# Mutating a minibinder against an ArsR family regulator

A tryptophan, with its broad aromatic ring, is the most distinctive residue of this mostly helical binding site on a bacterial ArsR family transcriptional regulator. The starting binder had 76 residues and three helices. All structures and binding outcomes here were predicted by computation, and none came from an assay.

Target sequence: MKPISYEATTLDAVFSALADPTRRAILARLAHGEATVKELAAPFNVSQPAISKHLKILENTGLIARGQIRQSRPAYLRAEPMKEAMNWLTEFRRFWGVSFDQLDHLLETLNDDGKDTHDHE

Starting binder: SMTLPQFFFFLGLLAIIQARRRGILSPEEFDAYFAAAERFQAELERSGASEAEKDRRAERYYRRLERELERLRRAR

Structure prediction before any mutation:
């Protein structure tokens, strides 16, 4: 049993963090095991500072963690927030036959208290 | 829990949703990509392939999807 406000905040954070294809690629790499900033930077042709920024965003969402023992501080996946987001999509799958706009709206309301204009991205 | 095929399936759906939100995909293209990903996952889960082969196929599908979405983004 999970609190609605906590799950909505966690879910929105996951979807927002994974809007960026580089962050999705980082997660795909981490599915095969932990990696340091240096190890991640080389294959993506991205600077180490840029990788560090991506890892911070992913860490703030709970999607990854960093090792605390080794100085290299390797990143590794945390499956729990991903499983929650996947379960959410599965549970609301029956709504997808209605429209993308309704799915988009639902994702916005999970984190937003306001009644702002809905966007068609 | 979550298997690697489920993990890559979820990442793929997120990529398709975000491409639609960014206007890279038309509504018709969104529906097509979403349905194709669902069909691929269902067929993979029903296959008699080993877990290792399923992992490889799921990741390959996911990476092809990301490459295609990036090509569309650049072209549009």
């Amino acid at each position: 049993m999970k609190p609605i406000s906590y799950e909505a905040t966690t879910l929105d954070a996951v979807f927002s963090a994974l809007a960026d294809p580089t962050r999705r690629a980082i997660l795909a790499r981490l599915a095969h095991g932990e990696a340091t900033v240096k190890e991640l930077a080389a294959p993506f042709n991205v600077s180490q500072p840029a990788i560090s920024k991506h890892l911070k965003i992913l860490e703030n969402t709970g999607l990854i963690a960093r090792g605390q023992i080794r100085q290299s501080r390797p990143a590794y996946l945390r499956a729990e927030p991903m499983k929650e987001a996947m379960n959410w999509l599965t549970e609301f799958r029956r709504f997808w036959g209605v429209s993308f706009d309704q799915l988009d709206h639902l994702l916005e309301t999970l984190n937003d208290d306001g009644k702002d204009t809905h966007d068609h991205e | 829990s979550m298997t690697l095929p489920q993990f890559f399936f979820f990442l793929g759906l997120l990529a398709i949703i975000q491409a639609r939100r960014r206007g890279i995909l038309s509504p018709e293209e969104f529906d097509a990509y979403f349905a194709a990903a669902e069909r691929f996952q269902a067929e993979l889960e029903r296959s008699g392939a080993s877990e290792a082969e399923k992992d490889r196929r799921a990741e390959r599908y996911y990476r092809r999807l990301e490459r295609e979405l990036e090509r569309l983004r650049r072209a549009r």

Each variant mutated the current lead, the best binder so far, beginning with the starting design.

## F8M and L14G

With F8M and L14G, both in helix 1, predicted affinity fell sharply. Binder F8 had rested on target A28, and L14 on target F15 and L18. The binder adopted a different pose, with M8 against target W96 and G14 grazing M86. Glycine removes side-chain packing and can destabilize a helix, though neither mutation was tested alone.

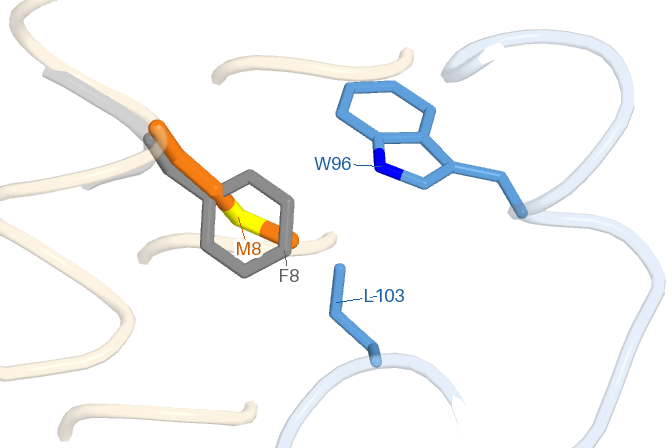
F8M near target W96 and L103, with the old binder overlaid on the new pose, the old side chain gray, the new orange and target residues blue. Here and below, any dashes link polar atoms that lie close in one sampled model; the discussion ignores those that don't recur across predictions.

## F10H and F34Y

The calculation strongly disfavored F10H with F34Y. In helix 1, F10 had nestled among target M82, A85, M86 and L89, while F34 in helix 2 met target W96. In a new pose, H10 lay against target F15 and L18, and Y34 touched R24 and A28, hydrogen-bonding to the R24 backbone. The more polar rings may have suited the original hydrophobic partners poorly.

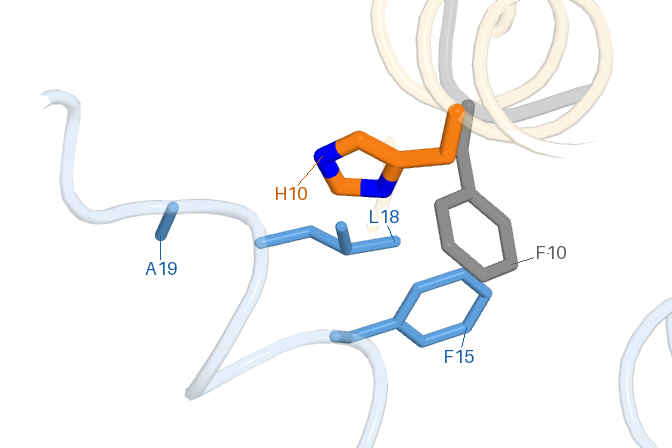
F10H near target F15, L18 and A19, with the old binder overlaid on the new pose.

## A15G and R20I

Combining A15G and R20I in helix 1 lowered predicted affinity greatly. A15 had packed against target R24, which glycine only brushed. I20 kept the arginine's contact with target F100. Lost packing, helix flexibility or the missing charge could each have contributed.

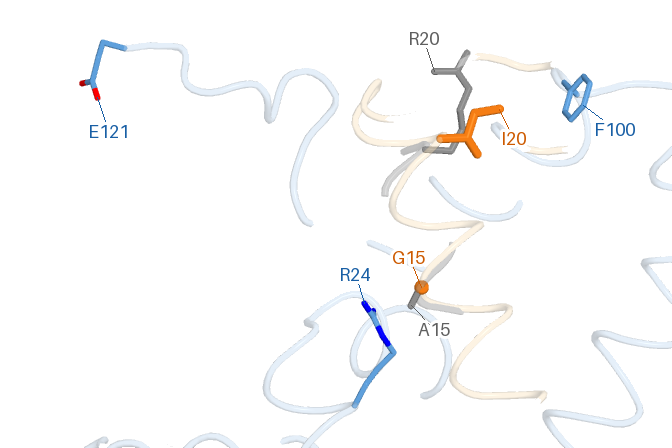
A15G and R20I with target R24, F100 and E121.

## R20F and F30M

The pair R20F and F30M was disfavored by the calculation. Binder position 20 lost its hold on target F100, while position 30 in helix 2 kept F100 and added W96. The pose shifted, and binder P27 also reached F100, but the new packing apparently did not compensate.

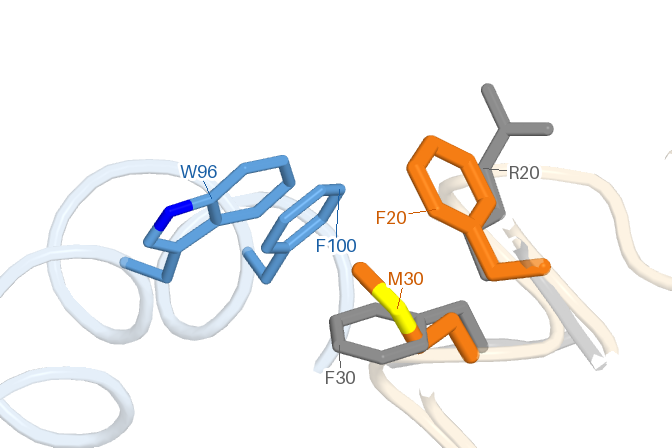
R20F and F30M with target W96 and F100, the old binder overlaid on the new pose.

## M2N and F10L

Predicted affinity dropped steeply with M2N and F10L. From the binder's opening loop, M2 had covered target M82, K83 and M86, sharing both methionines with F10. The variant could not be placed reliably on the target, perhaps because two contributions to one hydrophobic patch were weakened together.

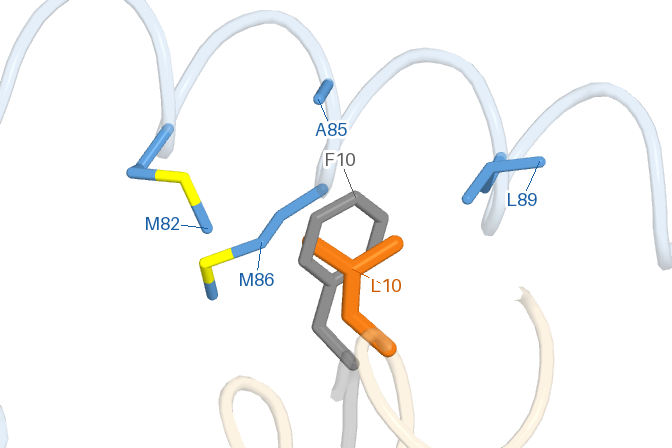
F10L with target M82, A85, M86 and L89.

## P27A

The mutation P27A left predicted affinity essentially unchanged. Neither residue at this helix 2 position touched the target consistently, although binder L11 gained a contact with target M82.

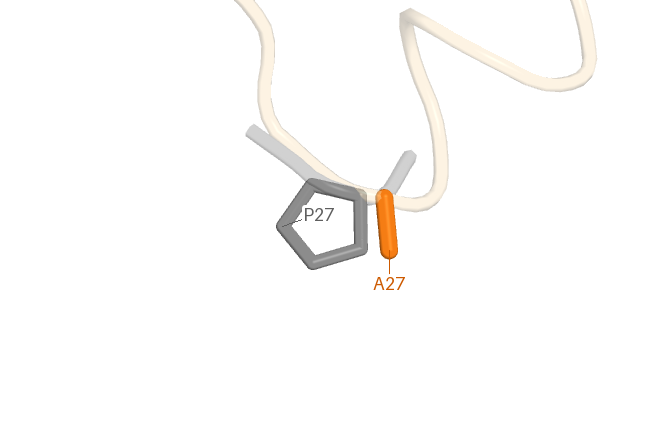
P27A, with no target residue near enough to draw.

## F10G

On its own, F10G lowered predicted affinity. The ring's packing against target M82, A85, M86 and L89 dwindled to a glancing touch on M86, while binder L11 picked up target R24. This isolated change suggested that position 10 benefited from a large hydrophobic side chain, consistent with both earlier variants there.

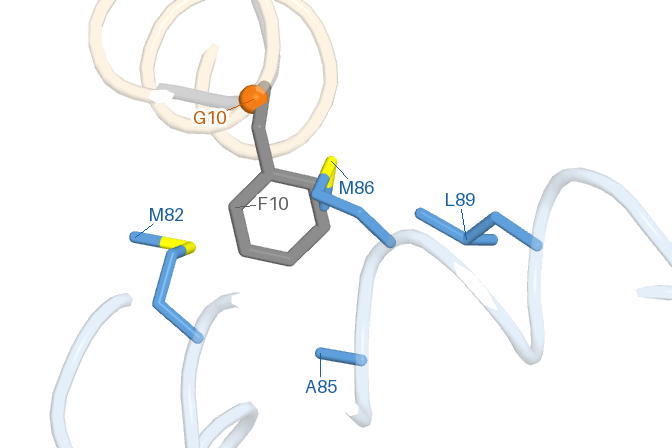
F10G with target M82, A85, M86 and L89.

## F30W

The calculation neither favored nor disfavored F30W. Both rings lay against target F100, so the larger one found no additional partner. The starting design remained the current lead.

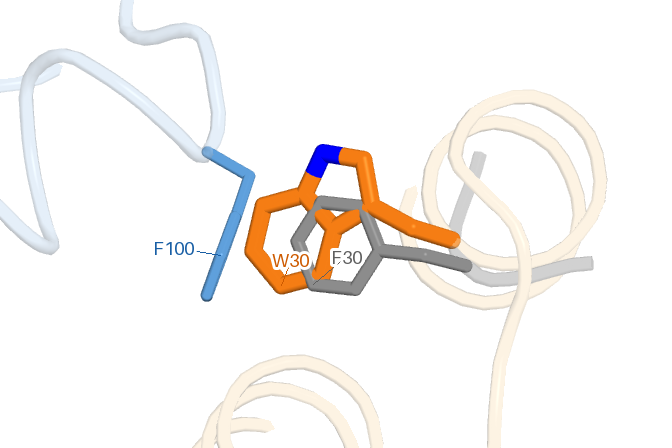
F30W beside target F100.

## F7I

With F7I in helix 1, predicted affinity rose, and the variant became the current lead. Phenylalanine had touched target L27, A31, L77 and M82, whereas isoleucine kept only A31 and M82. Elsewhere, binder F10, I17 and F30 gained contacts with target L18, W96 and G97, respectively. A smaller hydrophobic side chain may have let the rest of the interface settle closer.

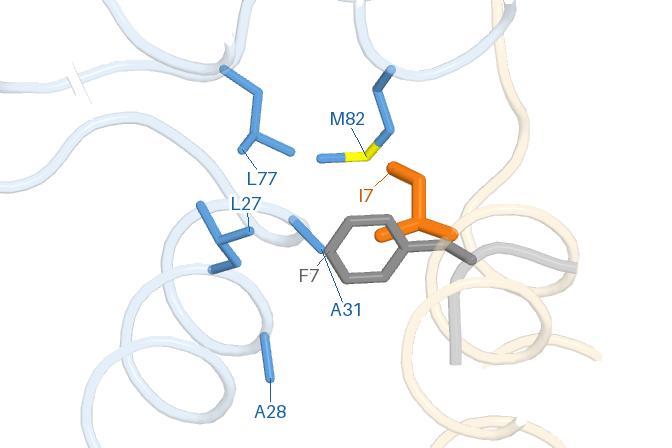
F7I among target L27, A28, A31, L77 and M82.

## P27A on the I7 background

Applied to the new lead, P27A made no appreciable difference to predicted affinity and was not kept. Position 27 still had no steady partner. Binder L4 lost target A31, and binder F30 lost target G97, at little apparent cost.

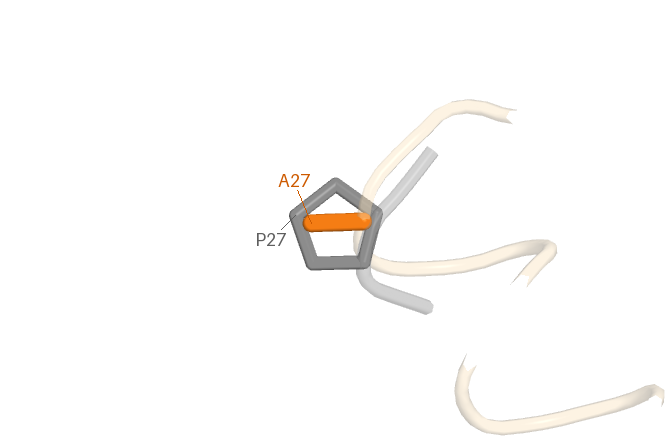
P27A, with no target residue within drawing range.

## L4K and D31R

Together, L4K and D31R were favored by the calculation, and both joined the current lead. In helix 1, position 4 traded packing on target A31 for a hydrogen bond to H32. In helix 2, D31 had only skimmed target G97, whereas R31 lay against F100. Long, flexible side chains can offer both a polar tip and a hydrocarbon stem for packing.

The gain, which could not be assigned to either mutation, came despite losses: binder I17 left target W96, R20 left target F100, and R21 lost its salt bridge to target D104.

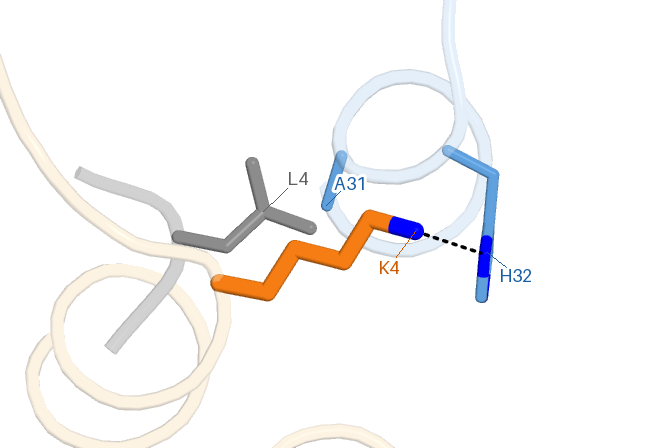
L4K beside target A31 and H32.

## I7S

I7S caused a large fall in predicted affinity. Serine scarcely reached target A31 and M82, where isoleucine had packed, and binder K4 lost its hydrogen bond to target H32. Taken with F7I, this suggested that position 7 needed a hydrophobic side chain of moderate size.

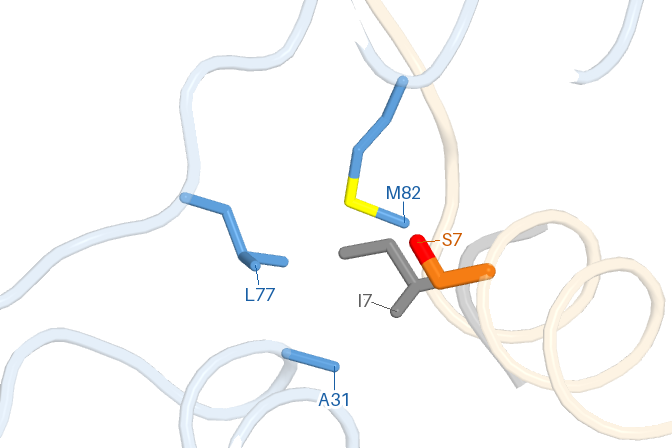
I7S with target A31, L77 and M82.

## P27A on the K4, I7 and R31 background

Predicted affinity held about level with P27A, so the current lead kept its proline. This time alanine reached target F100, which proline had not. Binder M2 also gained target A79, and binder R22 hydrogen-bonded to the backbone of target A19. The contacts did not explain why no benefit followed.

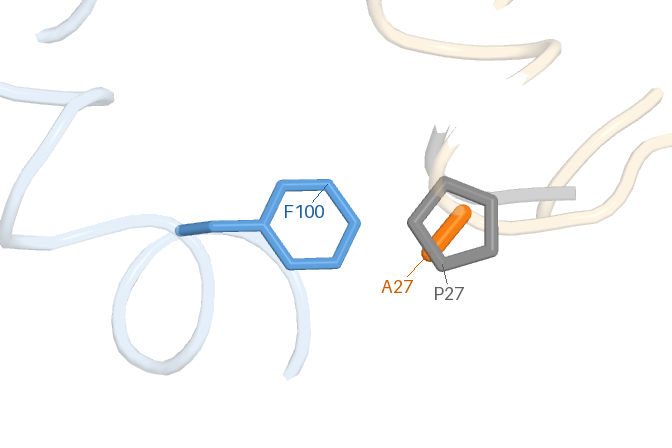
P27A beside target F100.

## A15E and R20F

Pairing A15E with R20F reduced predicted affinity. E15 kept alanine's packing on target R24 and added a salt bridge, but binder E66 lost its own bridge to that arginine. F20 had no steady partner, forfeiting the bridge that R20 now made with target D104.

As the pose shifted, binder L13 gained target L89, F34 moved from target R93 to W96, and Q18 lost a hydrogen bond to the target F15 backbone. The polar losses may have outweighed the new bridge.

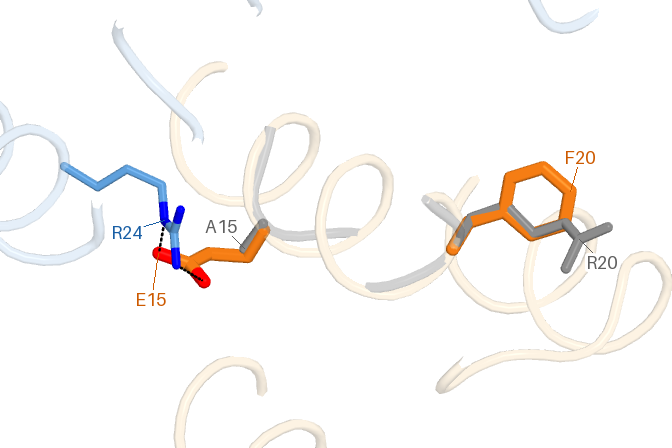
A15E and R20F with target R24, the old binder overlaid on the new pose.

## L14A and Q18A

The calculation favored L14A with Q18A, and both helix 1 mutations were carried forward. A14 retained target F15 and L18 but gave up L89. A18 retained target A19 but lost glutamine's hydrogen bond to the F15 backbone. The pose shifted, with binder F10 exchanging target L89 for F15 and binder L13 taking up L89. Trimming the two side chains together may have seated the helix better.

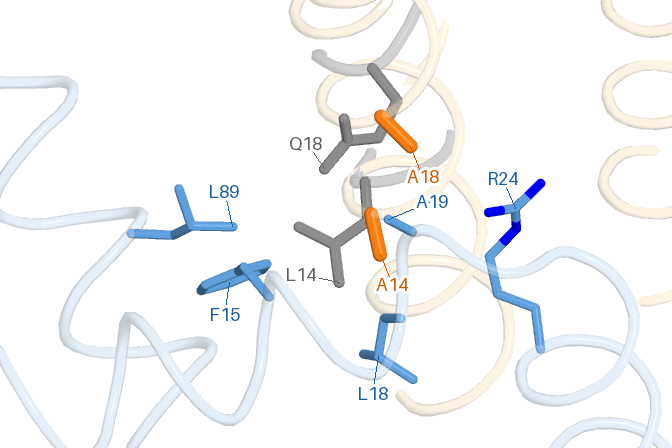
L14A and Q18A with target F15, L18, A19, R24 and L89.

## A18L and E66S

The variant carrying A18L and E66S was heavily disfavored by the calculation. The leucine reached beyond target A19 to F15 and L18, but the pose shifted, separating binder F10 from target F15 and binder A14 from target L18. In helix 3, S66 lost glutamate's salt bridge to target R24. Crowding, the lost bridge or both could have been responsible.

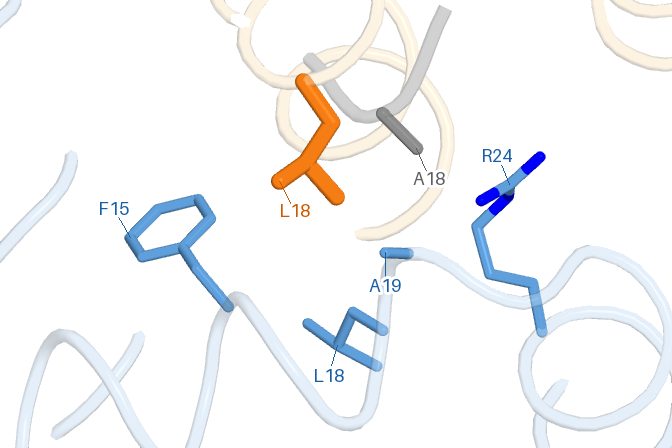
A18L with target F15, L18, A19 and R24.

## The resulting design

The best design carried L4K, F7I, L14A, Q18A and D31R. Its predicted affinity was far above that of the start, and its interface was modelled with confidence.

Final binder: SMTKPQIFFFLGLAAIIAARRRGILSPEEFRAYFAAAERFQAELERSGASEAEKDRRAERYYRRLERELERLRRAR

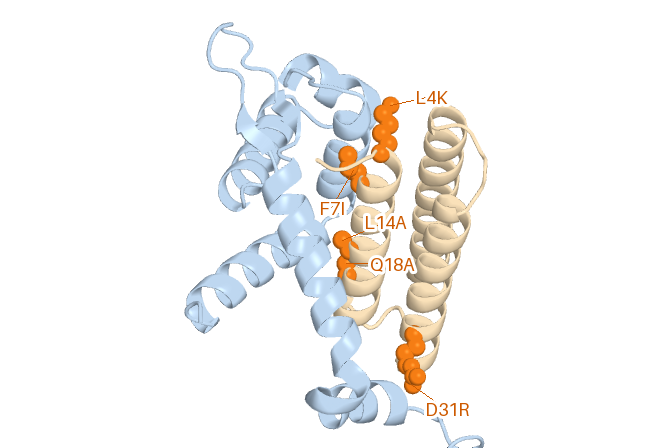
The final complex, with the target pale blue, the binder pale orange and side chains that differ from the start as orange spheres.

## What this target wants from a binder

The predictions favored a hydrophobic face on binder helix 1, with side chains sized to their surroundings. The clearest evidence supported phenylalanine at 10, against target F15, L18, M82, A85 and M86, and a medium hydrophobic residue at 7, against A31, L77 and M82. Alanines at 14 and 18 were favored as a pair, and A15 stayed against target R24. Binder M2, F8, F9, L11, L13 and I17 extended the packing, while F30 and F34 covered target W96.

Polar contacts completed the modelled interface: binder K4 and E59 hydrogen-bonded to target H32, and binder E38 and E66 formed salt bridges with target R93 and R24, respectively.

The calculations argued against a small polar residue at 7 or removing the ring at 10. Less certainly, because the mutations came in pairs, they also disfavored glycine at 14 or 15, asparagine at 2, replacing R20 with a hydrophobic residue, and leucine at 18 together with loss of the acid at 66.